The target was a plasmid stabilization protein from Flavobacteriaceae, possibly a single domain of it, and the binder was a nanobody of 119 residues.

Target sequence: MSEVKKIIWTSEAKNQLKTIFNYYKERSVQGANNLKNDILEVTGKVHFREQYQKDEIEPEYRKIIIRNYKILYREEDLIVYIIKVISIKRDFTSQL

Starting nanobody: QVKLQESGGGLVQPGESLTLSCAVSVRPSITPSLGWYRQAPGKQREMVASITRQGGIIYLDSVKGRFTVSRDNTKNTVKLQMNSLKPEDTAIYYCNAETWTAGGFIMYWGQGTQVTVSS

The two are predicted to dock like this:
Amino acid sequence: MSEVKKIIWTSEAKNQLKTIFNYYKERSVQGANNLKNDILEVTGKVHFREQYQKDEIEPEYRKIIIRNYKILYREEDLIVYIIKVISIKRDFTSQL
Amino acid sequence: QVKLQESGGGLVQPGESLTLSCAVSVRPSITPSLGWYRQAPGKQREMVASITRQGGIIYLDSVKGRFTVSRDNTKNTVKLQMNSLKPEDTAIYYCNAETWTAGGFIMYWGQGTQVTVSS
Repeated sequence: MSEVKKIIWTSEAKNQLKTIFNYYKERSVQGANNLKNDILEVTGKVHFREQYQKDEIEPEYRKIIIRNYKILYREEDLIVYIIKVISIKRDFTSQL
Repeated sequence: QVKLQESGGGLVQPGESLTLSCAVSVRPSITPSLGWYRQAPGKQREMVASITRQGGIIYLDSVKGRFTVSRDNTKNTVKLQMNSLKPEDTAIYYCNAETWTAGGFIMYWGQGTQVTVSS
């Protein structure tokens, strides 16, 4: 049974996902959709407190690493806040 | 409905390997996401390895490089190859599936299989 009551995306995380989607779709619309769907799926699957490990760089957040992306989230009173979606590839625009 | 049955658990020594297998019974029109969770006594259940519907793979950091999750869509099975086992890997391992409908998602769990790595 899921302990998490709600999953909320911040404006920053929404914008980051949109930027990633728009960038990727110029190479492949299907690939961009697959990536978006993976990110939406894995964030929607946060069901338990402490389900994923804390981030080493920003330990106030927990991390999900999928494909070439890191998703940072925090837990607050059984609410999950998706804070950042960033590339972990060697892309100078997404180093942080 | 989705039904899950795990197999392959057992007692092993540190450094040995085990392969867990999960038979997934689901209607042909449904493609669930699949994964493995584990729970040690007195601890919270944690994600070990997961495969999304699009084939994305996620691992718990402490098992990455040692464990490999795979899915055979034609046989509707998901496997977890566990190499270089450590006493810290001792837990009940659960197969998990999730399906999505217009009204949300539904989680399904197997009964669990015990993996014990003797110290």

Residues are numbered sequentially along each chain, rather than by an antibody convention. The target's site centred on a helical surface bearing Asn34, Asp38, Glu41, Val42, Gly44 and Lys45. Beside it lay a loop containing His47, Phe48 and Tyr52, and strand residues including Ile66, followed by Arg67. The nanobody met the helix with its three CDRs and the loop with CDR3 and its framework.

All structures and effects on binding described here were computed, not measured. Each round altered the template, meaning the best design so far, and was compared with it.

Owing to T31F, the complex was predicted to weaken greatly. The binder's Thr31, in CDR1, had made no lasting contact with the target, yet with phenylalanine there the nanobody could not be placed reliably. No lost contact explains this, although a bulky ring may have disturbed the loop's shape. The starting design remained the template.

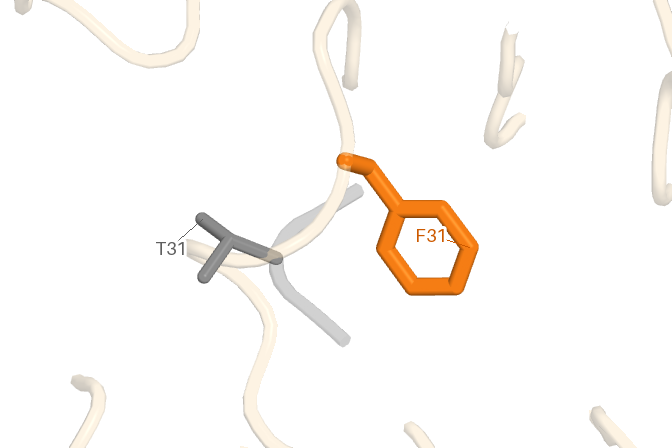
T31F laid onto the earlier pose, with the old side chain gray and the new one orange; target residues, blue in these close-ups, are too distant to appear. Here and below, any dashes link polar atoms that lie close in one sampled model; the text follows the consensus of the predictions, so the two can differ.

The predicted verdict on S33N with E98G was much poorer binding. In the template, Ser33 of CDR1 hydrogen-bonded to the target's Lys45, while Glu98 of CDR3 lay against that lysine and hydrogen-bonded to His47. The pair changed both partners of the lysine at once and left no dependable pose, so this round could not apportion the blame. Neither substitution was kept.

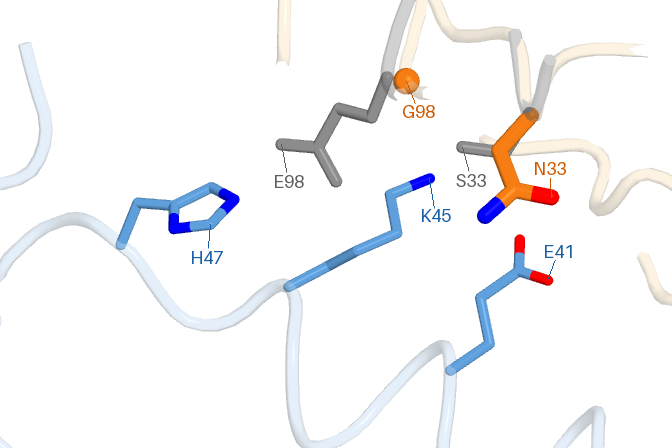
S33N and E98G laid onto the earlier pose, with target Glu41, Lys45 and His47.

S33N with T52I was a large predicted loss for binding. Thr52, in CDR2, had hydrogen-bonded to the target's Asp38 and rested against Asp38 and Glu41. Isoleucine preserves threonine's branching but replaces its hydroxyl with hydrocarbon, which cannot donate a bond to a carboxylate. The variant had no trustworthy placement, though either change could have been responsible, and it was discarded.

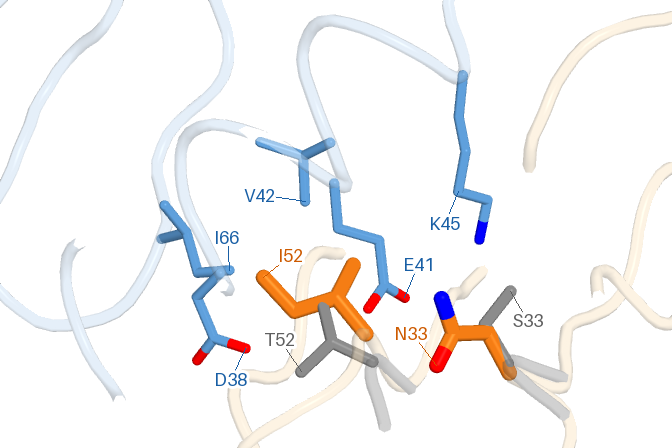
T52I and S33N laid onto the earlier pose, with target Asp38, Glu41, Val42, Lys45 and Ile66.

The variant carrying S33T and W100I was judged far worse than the template in predicted binding. Threonine retained a hydroxyl at the position that bonded to the target's Lys45, but added a methyl group. Isoleucine removed the broad CDR3 ring that had lain against Glu41. Crowding or lost surface might account for the uncertain pose that followed, and the template stood.

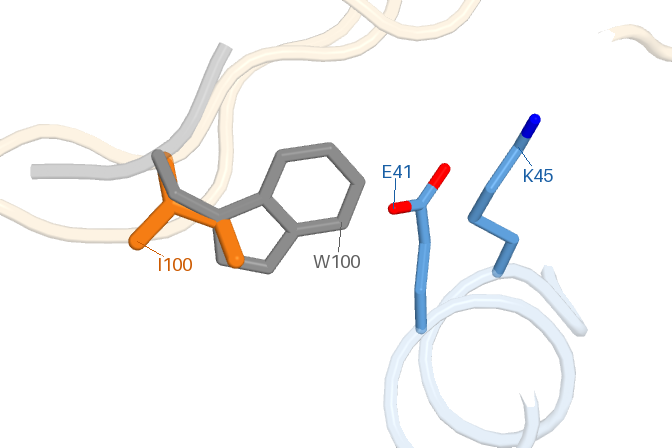
W100I laid onto the earlier pose, with target Glu41 and Lys45.

With T52H and E98Q, the modelled complex weakened severely. Histidine put a ring where the small Thr52 had fitted against the target's Asp38 and Glu41. Glutamine removed the charge of Glu98, beside Lys45 and His47, while preserving its length. No convincing pose emerged to separate the two effects, and both were dropped.

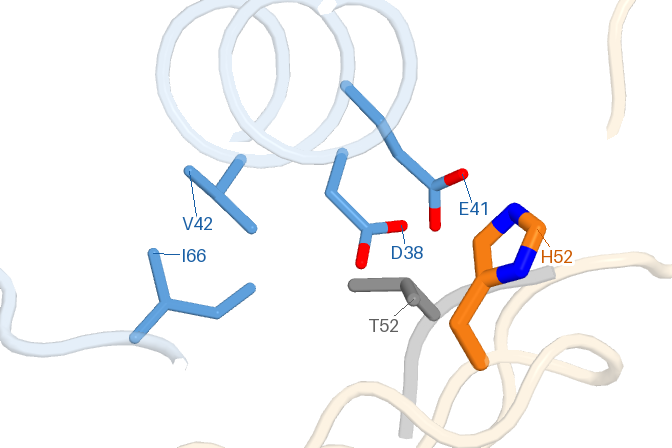
T52H laid onto the earlier pose, with target Asp38, Glu41, Val42 and Ile66.

For G56L with W100L, the computed verdict was a steep decline in binding. Gly56, in CDR2, had only grazed the target's Asp38, Ile66 and Arg67. Leucine there would demand more room and restrict the backbone, while leucine at 100 would offer Glu41 less surface than tryptophan had. Either might have caused the loss of a reliable pose, and the pair was set aside.

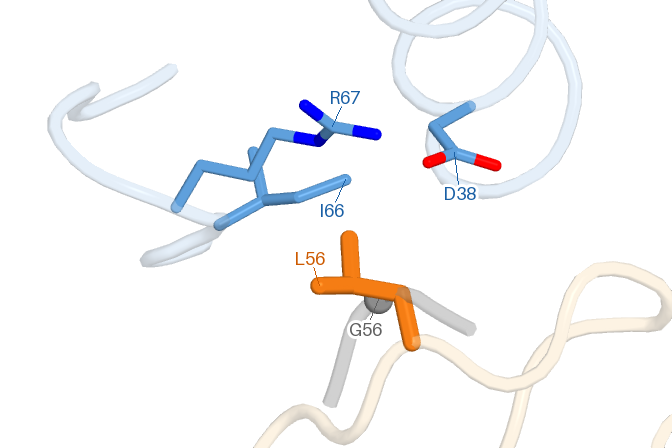
G56L with target Asp38, Ile66 and Arg67.

T52S alone was a large loss for predicted binding. Serine still had a hydroxyl to offer the target's Asp38, yet the nanobody no longer docked with any certainty. The missing methyl group had presumably helped threonine fit against Asp38 and Glu41, or held its hydroxyl in the proper orientation. Thr52 was retained.

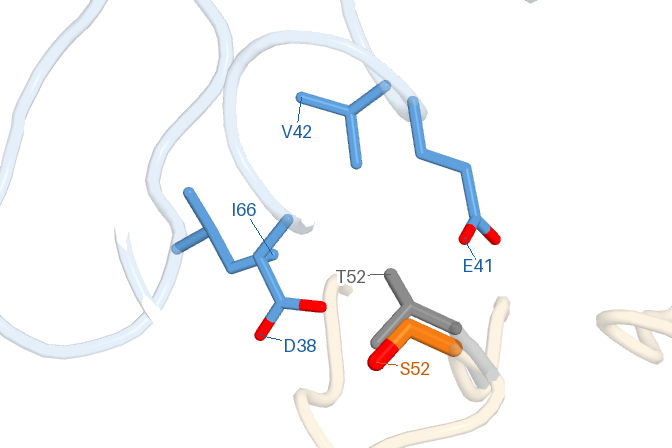
T52S laid onto the earlier pose, with target Asp38, Glu41, Val42 and Ile66.

The E98G variant was judged about equivalent to the template in predicted binding. Glycine gave up the contacts with the target's Lys45 and His47, and the binder's Phe105 also left His47. In apparent compensation, Ser33 gained a hydrogen bond to Glu41 and settled against Glu41 and Lys45. The glutamate was thus dispensable, which suggested that the earlier failure of S33N with E98G depended on the asparagine. The template did not change.

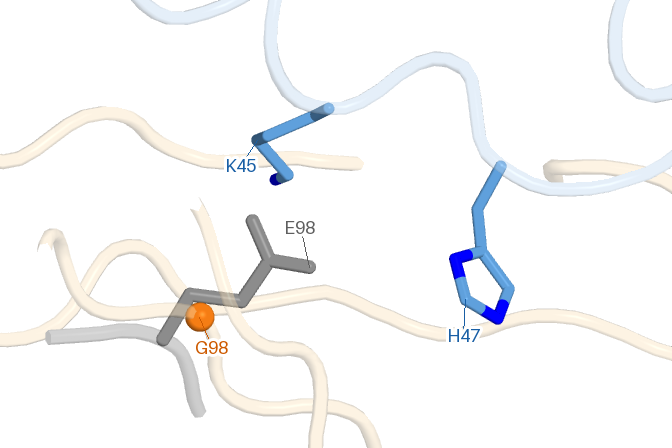
E98G with target Lys45 and His47.

Owing to T52V and M107L together, the complex was predicted to weaken. Valine, close to threonine in shape, still lay against the target's Asp38 and Glu41 and also reached Ile66, but the hydrogen bond to Asp38 was gone. In CDR3, Leu107 kept methionine's contact with His47 and exchanged Met1 and Ser2 for Phe48. Taken with T52S, this hinted that position 52 needed both shape and hydroxyl, although the leucine may have contributed to the decline. Neither was adopted.

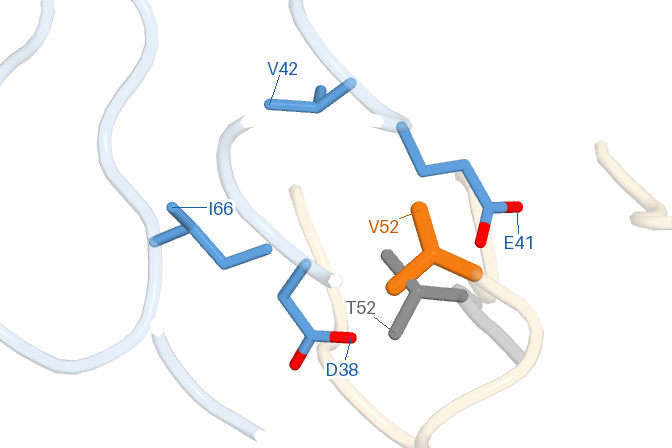
T52V with target Asp38, Glu41, Val42 and Ile66.

The predicted verdict on F105R was improved binding. Phe105, in CDR3, had simply rested against the target's His47. Arginine preserved that contact and added hydrogen bonds to His47 and to the backbone of Gly44. Backbone carbonyls near the end of a helix often lack partners, and a long side chain tipped with donors can satisfy them, which probably explains the gain. This variant became the template.

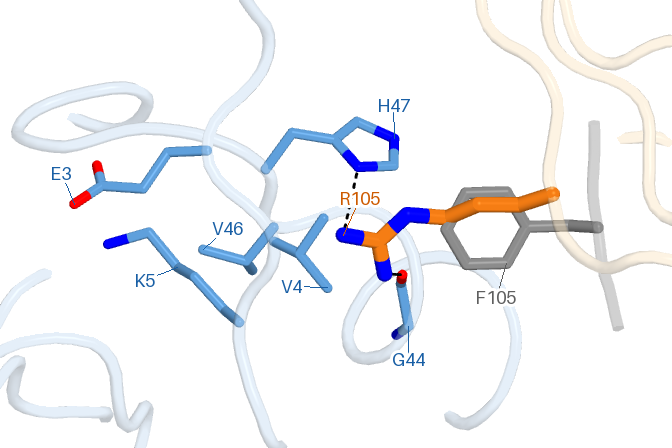
F105R with target Glu3, Val4, Lys5, Gly44, Val46 and His47.

T31F, made on the new template, was a large predicted loss for binding. As before, the binder's Thr31 had no persistent partner on the target, and phenylalanine left the pose unresolved. The added bonds from Arg105 did not rescue it, and the contacts again offered no explanation. Threonine stayed.

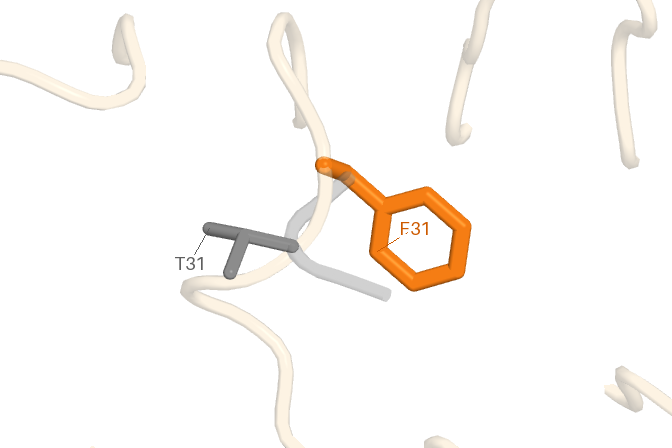
T31F laid onto the earlier pose, with no target residue near enough to be drawn.

The W100Y variant was judged to match the template in predicted binding. Trp100 had by now come to lie against the target's Gly44 and Lys45, whereas tyrosine lay against Glu41. Either aromatic ring could apparently find a resting place on the helix. The earlier isoleucine and leucine variants had fared badly, but each carried a second change, so a need for a ring remained unproven. Tryptophan was kept.

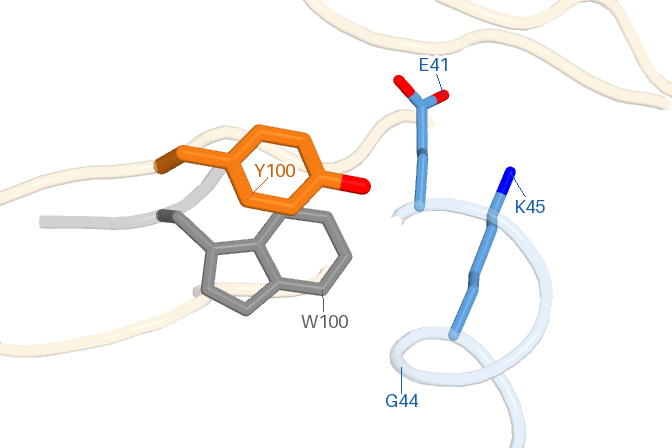
W100Y with target Glu41, Gly44 and Lys45.

With S33D and G56I, the complex was expected to weaken greatly. Aspartate replaced the serine that bonded to the target's Lys45, and isoleucine added branched bulk where glycine had just brushed Asp38, Ile66 and Arg67. No credible pose remained to show which mattered more, and the pair was rejected.

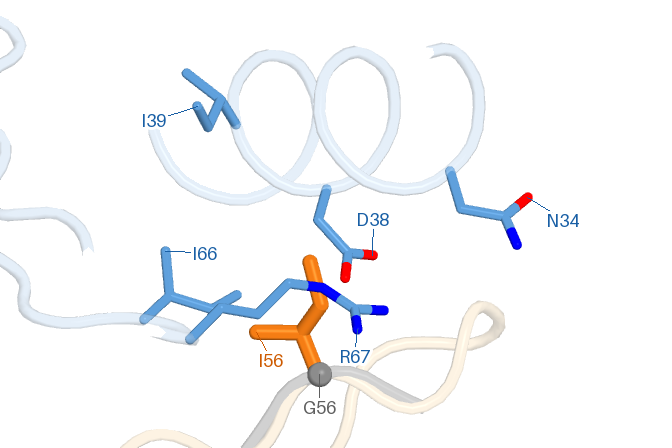
G56I laid onto the earlier pose, with target Asn34, Asp38, Ile39, Ile66 and Arg67.

For S33D alone, the computed verdict was much worse binding. Aspartate might seem a natural partner for the target's Lys45, but Glu41 lay close by as well, and repulsion or a poor fit may have prevented a settled pose. This substitution was sufficient to explain the preceding result, leaving the effect of G56I unknown. The template kept Ser33.

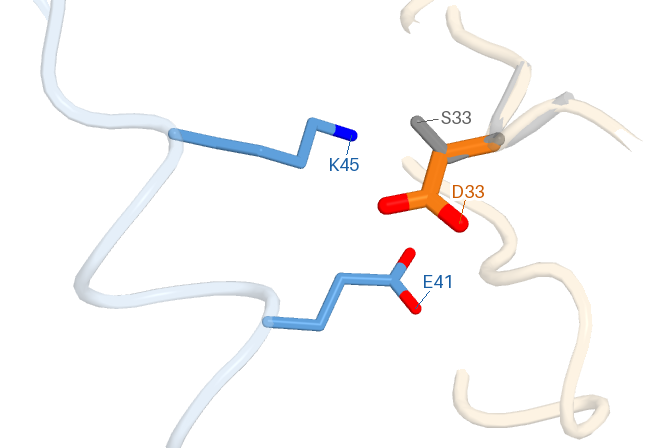
S33D laid onto the earlier pose, with target Glu41 and Lys45.

R53S with E98M was a predicted gain for binding. In CDR2, Ser53 gave up arginine's salt bridge to the target's Glu41 but kept the backbone hydrogen bond and added one from its hydroxyl. Met98 lost glutamate's contacts with His47 and lay against Glu41 and Lys45, where an uncharged chain could cover their hydrocarbon stems without repelling the acid.

Elsewhere, the binder's Ser33 gained a bond to Glu41 and the backbone of Leu34 gained one to Lys45. Tyr37 and Met47 lost contacts with the target's Gln51, as did Gln54 with Asp38. A closer fit around Glu41 and Lys45 seemed to outweigh these losses, though neither substitution could be credited alone. Both entered the template.

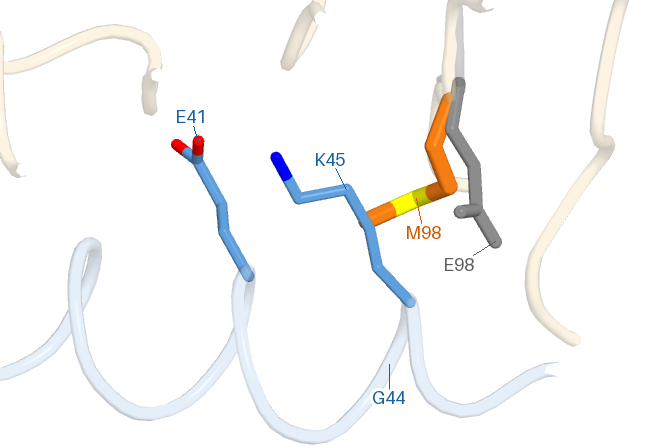
E98M, with the old binder laid onto the new pose, beside target Glu41, Gly44 and Lys45.

The variant carrying S33P and Q54S was judged better than the template in predicted binding. Pro33 surrendered serine's hydrogen bonds to the target's Glu41 and Lys45 but stayed nestled against both. In CDR2, Ser54 preserved glutamine's contact with Asn34 and its backbone bond to Arg67, and added hydrogen bonds to Asp38 and Arg67.

Around Lys45, the binder's Asn96 gained a hydrogen bond as Ser50 lost one, and Met107 moved into contact, while Met98 left Glu41. Position 33 therefore did not need a hydroxyl in this setting, and a compact, uncharged shape may have mattered more. The two contributions were not separated, and both substitutions were carried forward.

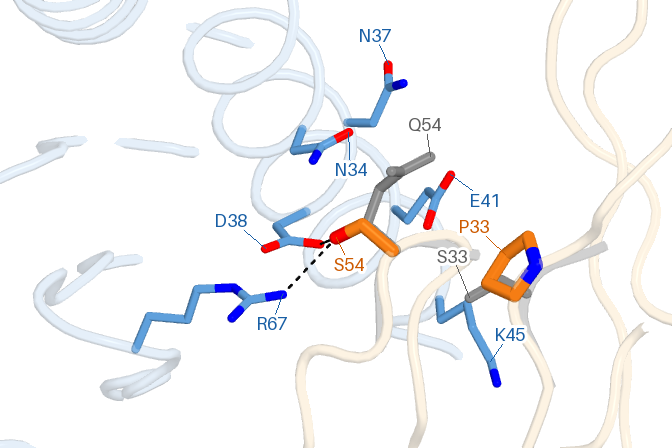
S33P and Q54S with target Asn34, Asn37, Asp38, Glu41, Lys45 and Arg67.

Owing to N96Y, the complex was predicted to weaken greatly. Asn96, at the base of CDR3, had hydrogen-bonded to the target's Lys45. Tyrosine made no lasting contact, and the nanobody adopted a different pose, suggesting that the ring could not be accommodated beside the lysine. Asparagine was retained.

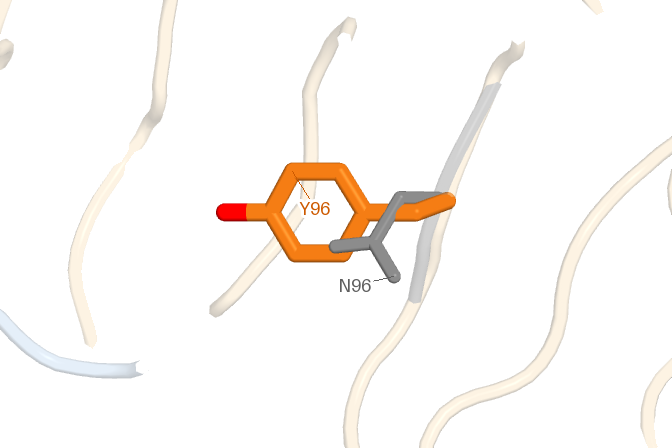
N96Y, with the old binder laid onto the new pose and no target residue near enough to be drawn.

The best design overall combined S33P, R53S, Q54S, E98M and F105R. Its predicted binding was far better than that of the starting nanobody, and its interface was modelled with confidence.

Final nanobody: QVKLQESGGGLVQPGESLTLSCAVSVRPSITPPLGWYRQAPGKQREMVASITSSGGIIYLDSVKGRFTVSRDNTKNTVKLQMNSLKPEDTAIYYCNAMTWTAGGRIMYWGQGTQVTVSS

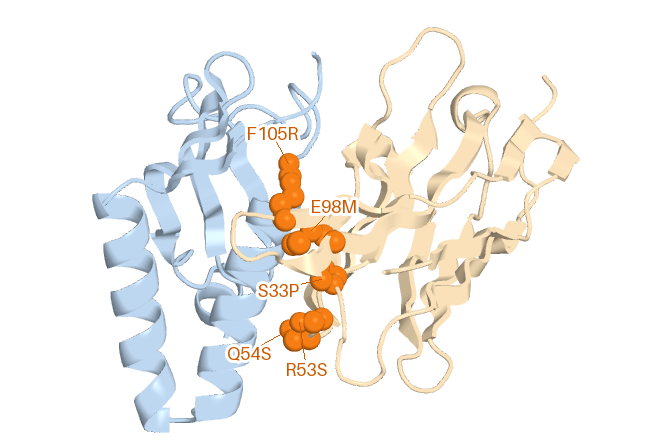
The final complex, with the target pale blue, the binder pale orange and the side chains that differ from the start as orange spheres.

The predictions favored a binder that closely surrounded the target's Glu41 and Lys45, with compact proline at 33, uncharged methionine at 98 and a small hydrogen-bonding asparagine at 96. Along the acidic face of the helix, they favored short hydroxyl side chains: threonine at 52 for Asp38, serine at 53 for Glu41, and serine at 54 for Asp38 and Arg67. Arginine at 105 supplied donors to His47 and to the backbone of Val4, Gly44 and Val46, while either tryptophan or tyrosine served at 100. Nonpolar contacts completed the interface, with the binder's Tyr37 and Trp109 against Phe48, Met47 and Ile58 against Tyr52, and Met107 against Lys45 and His47.

The predictions disfavored phenylalanine at 31, tyrosine at 96, aspartate and probably asparagine at 33, and every replacement tried for Thr52. Bulk at 56 and branched aliphatic residues at 100 appeared only in failing pairs, and so warranted caution. Throughout, close fit and well-placed hydrogen bonds appeared to count for more than simply pairing opposite charges.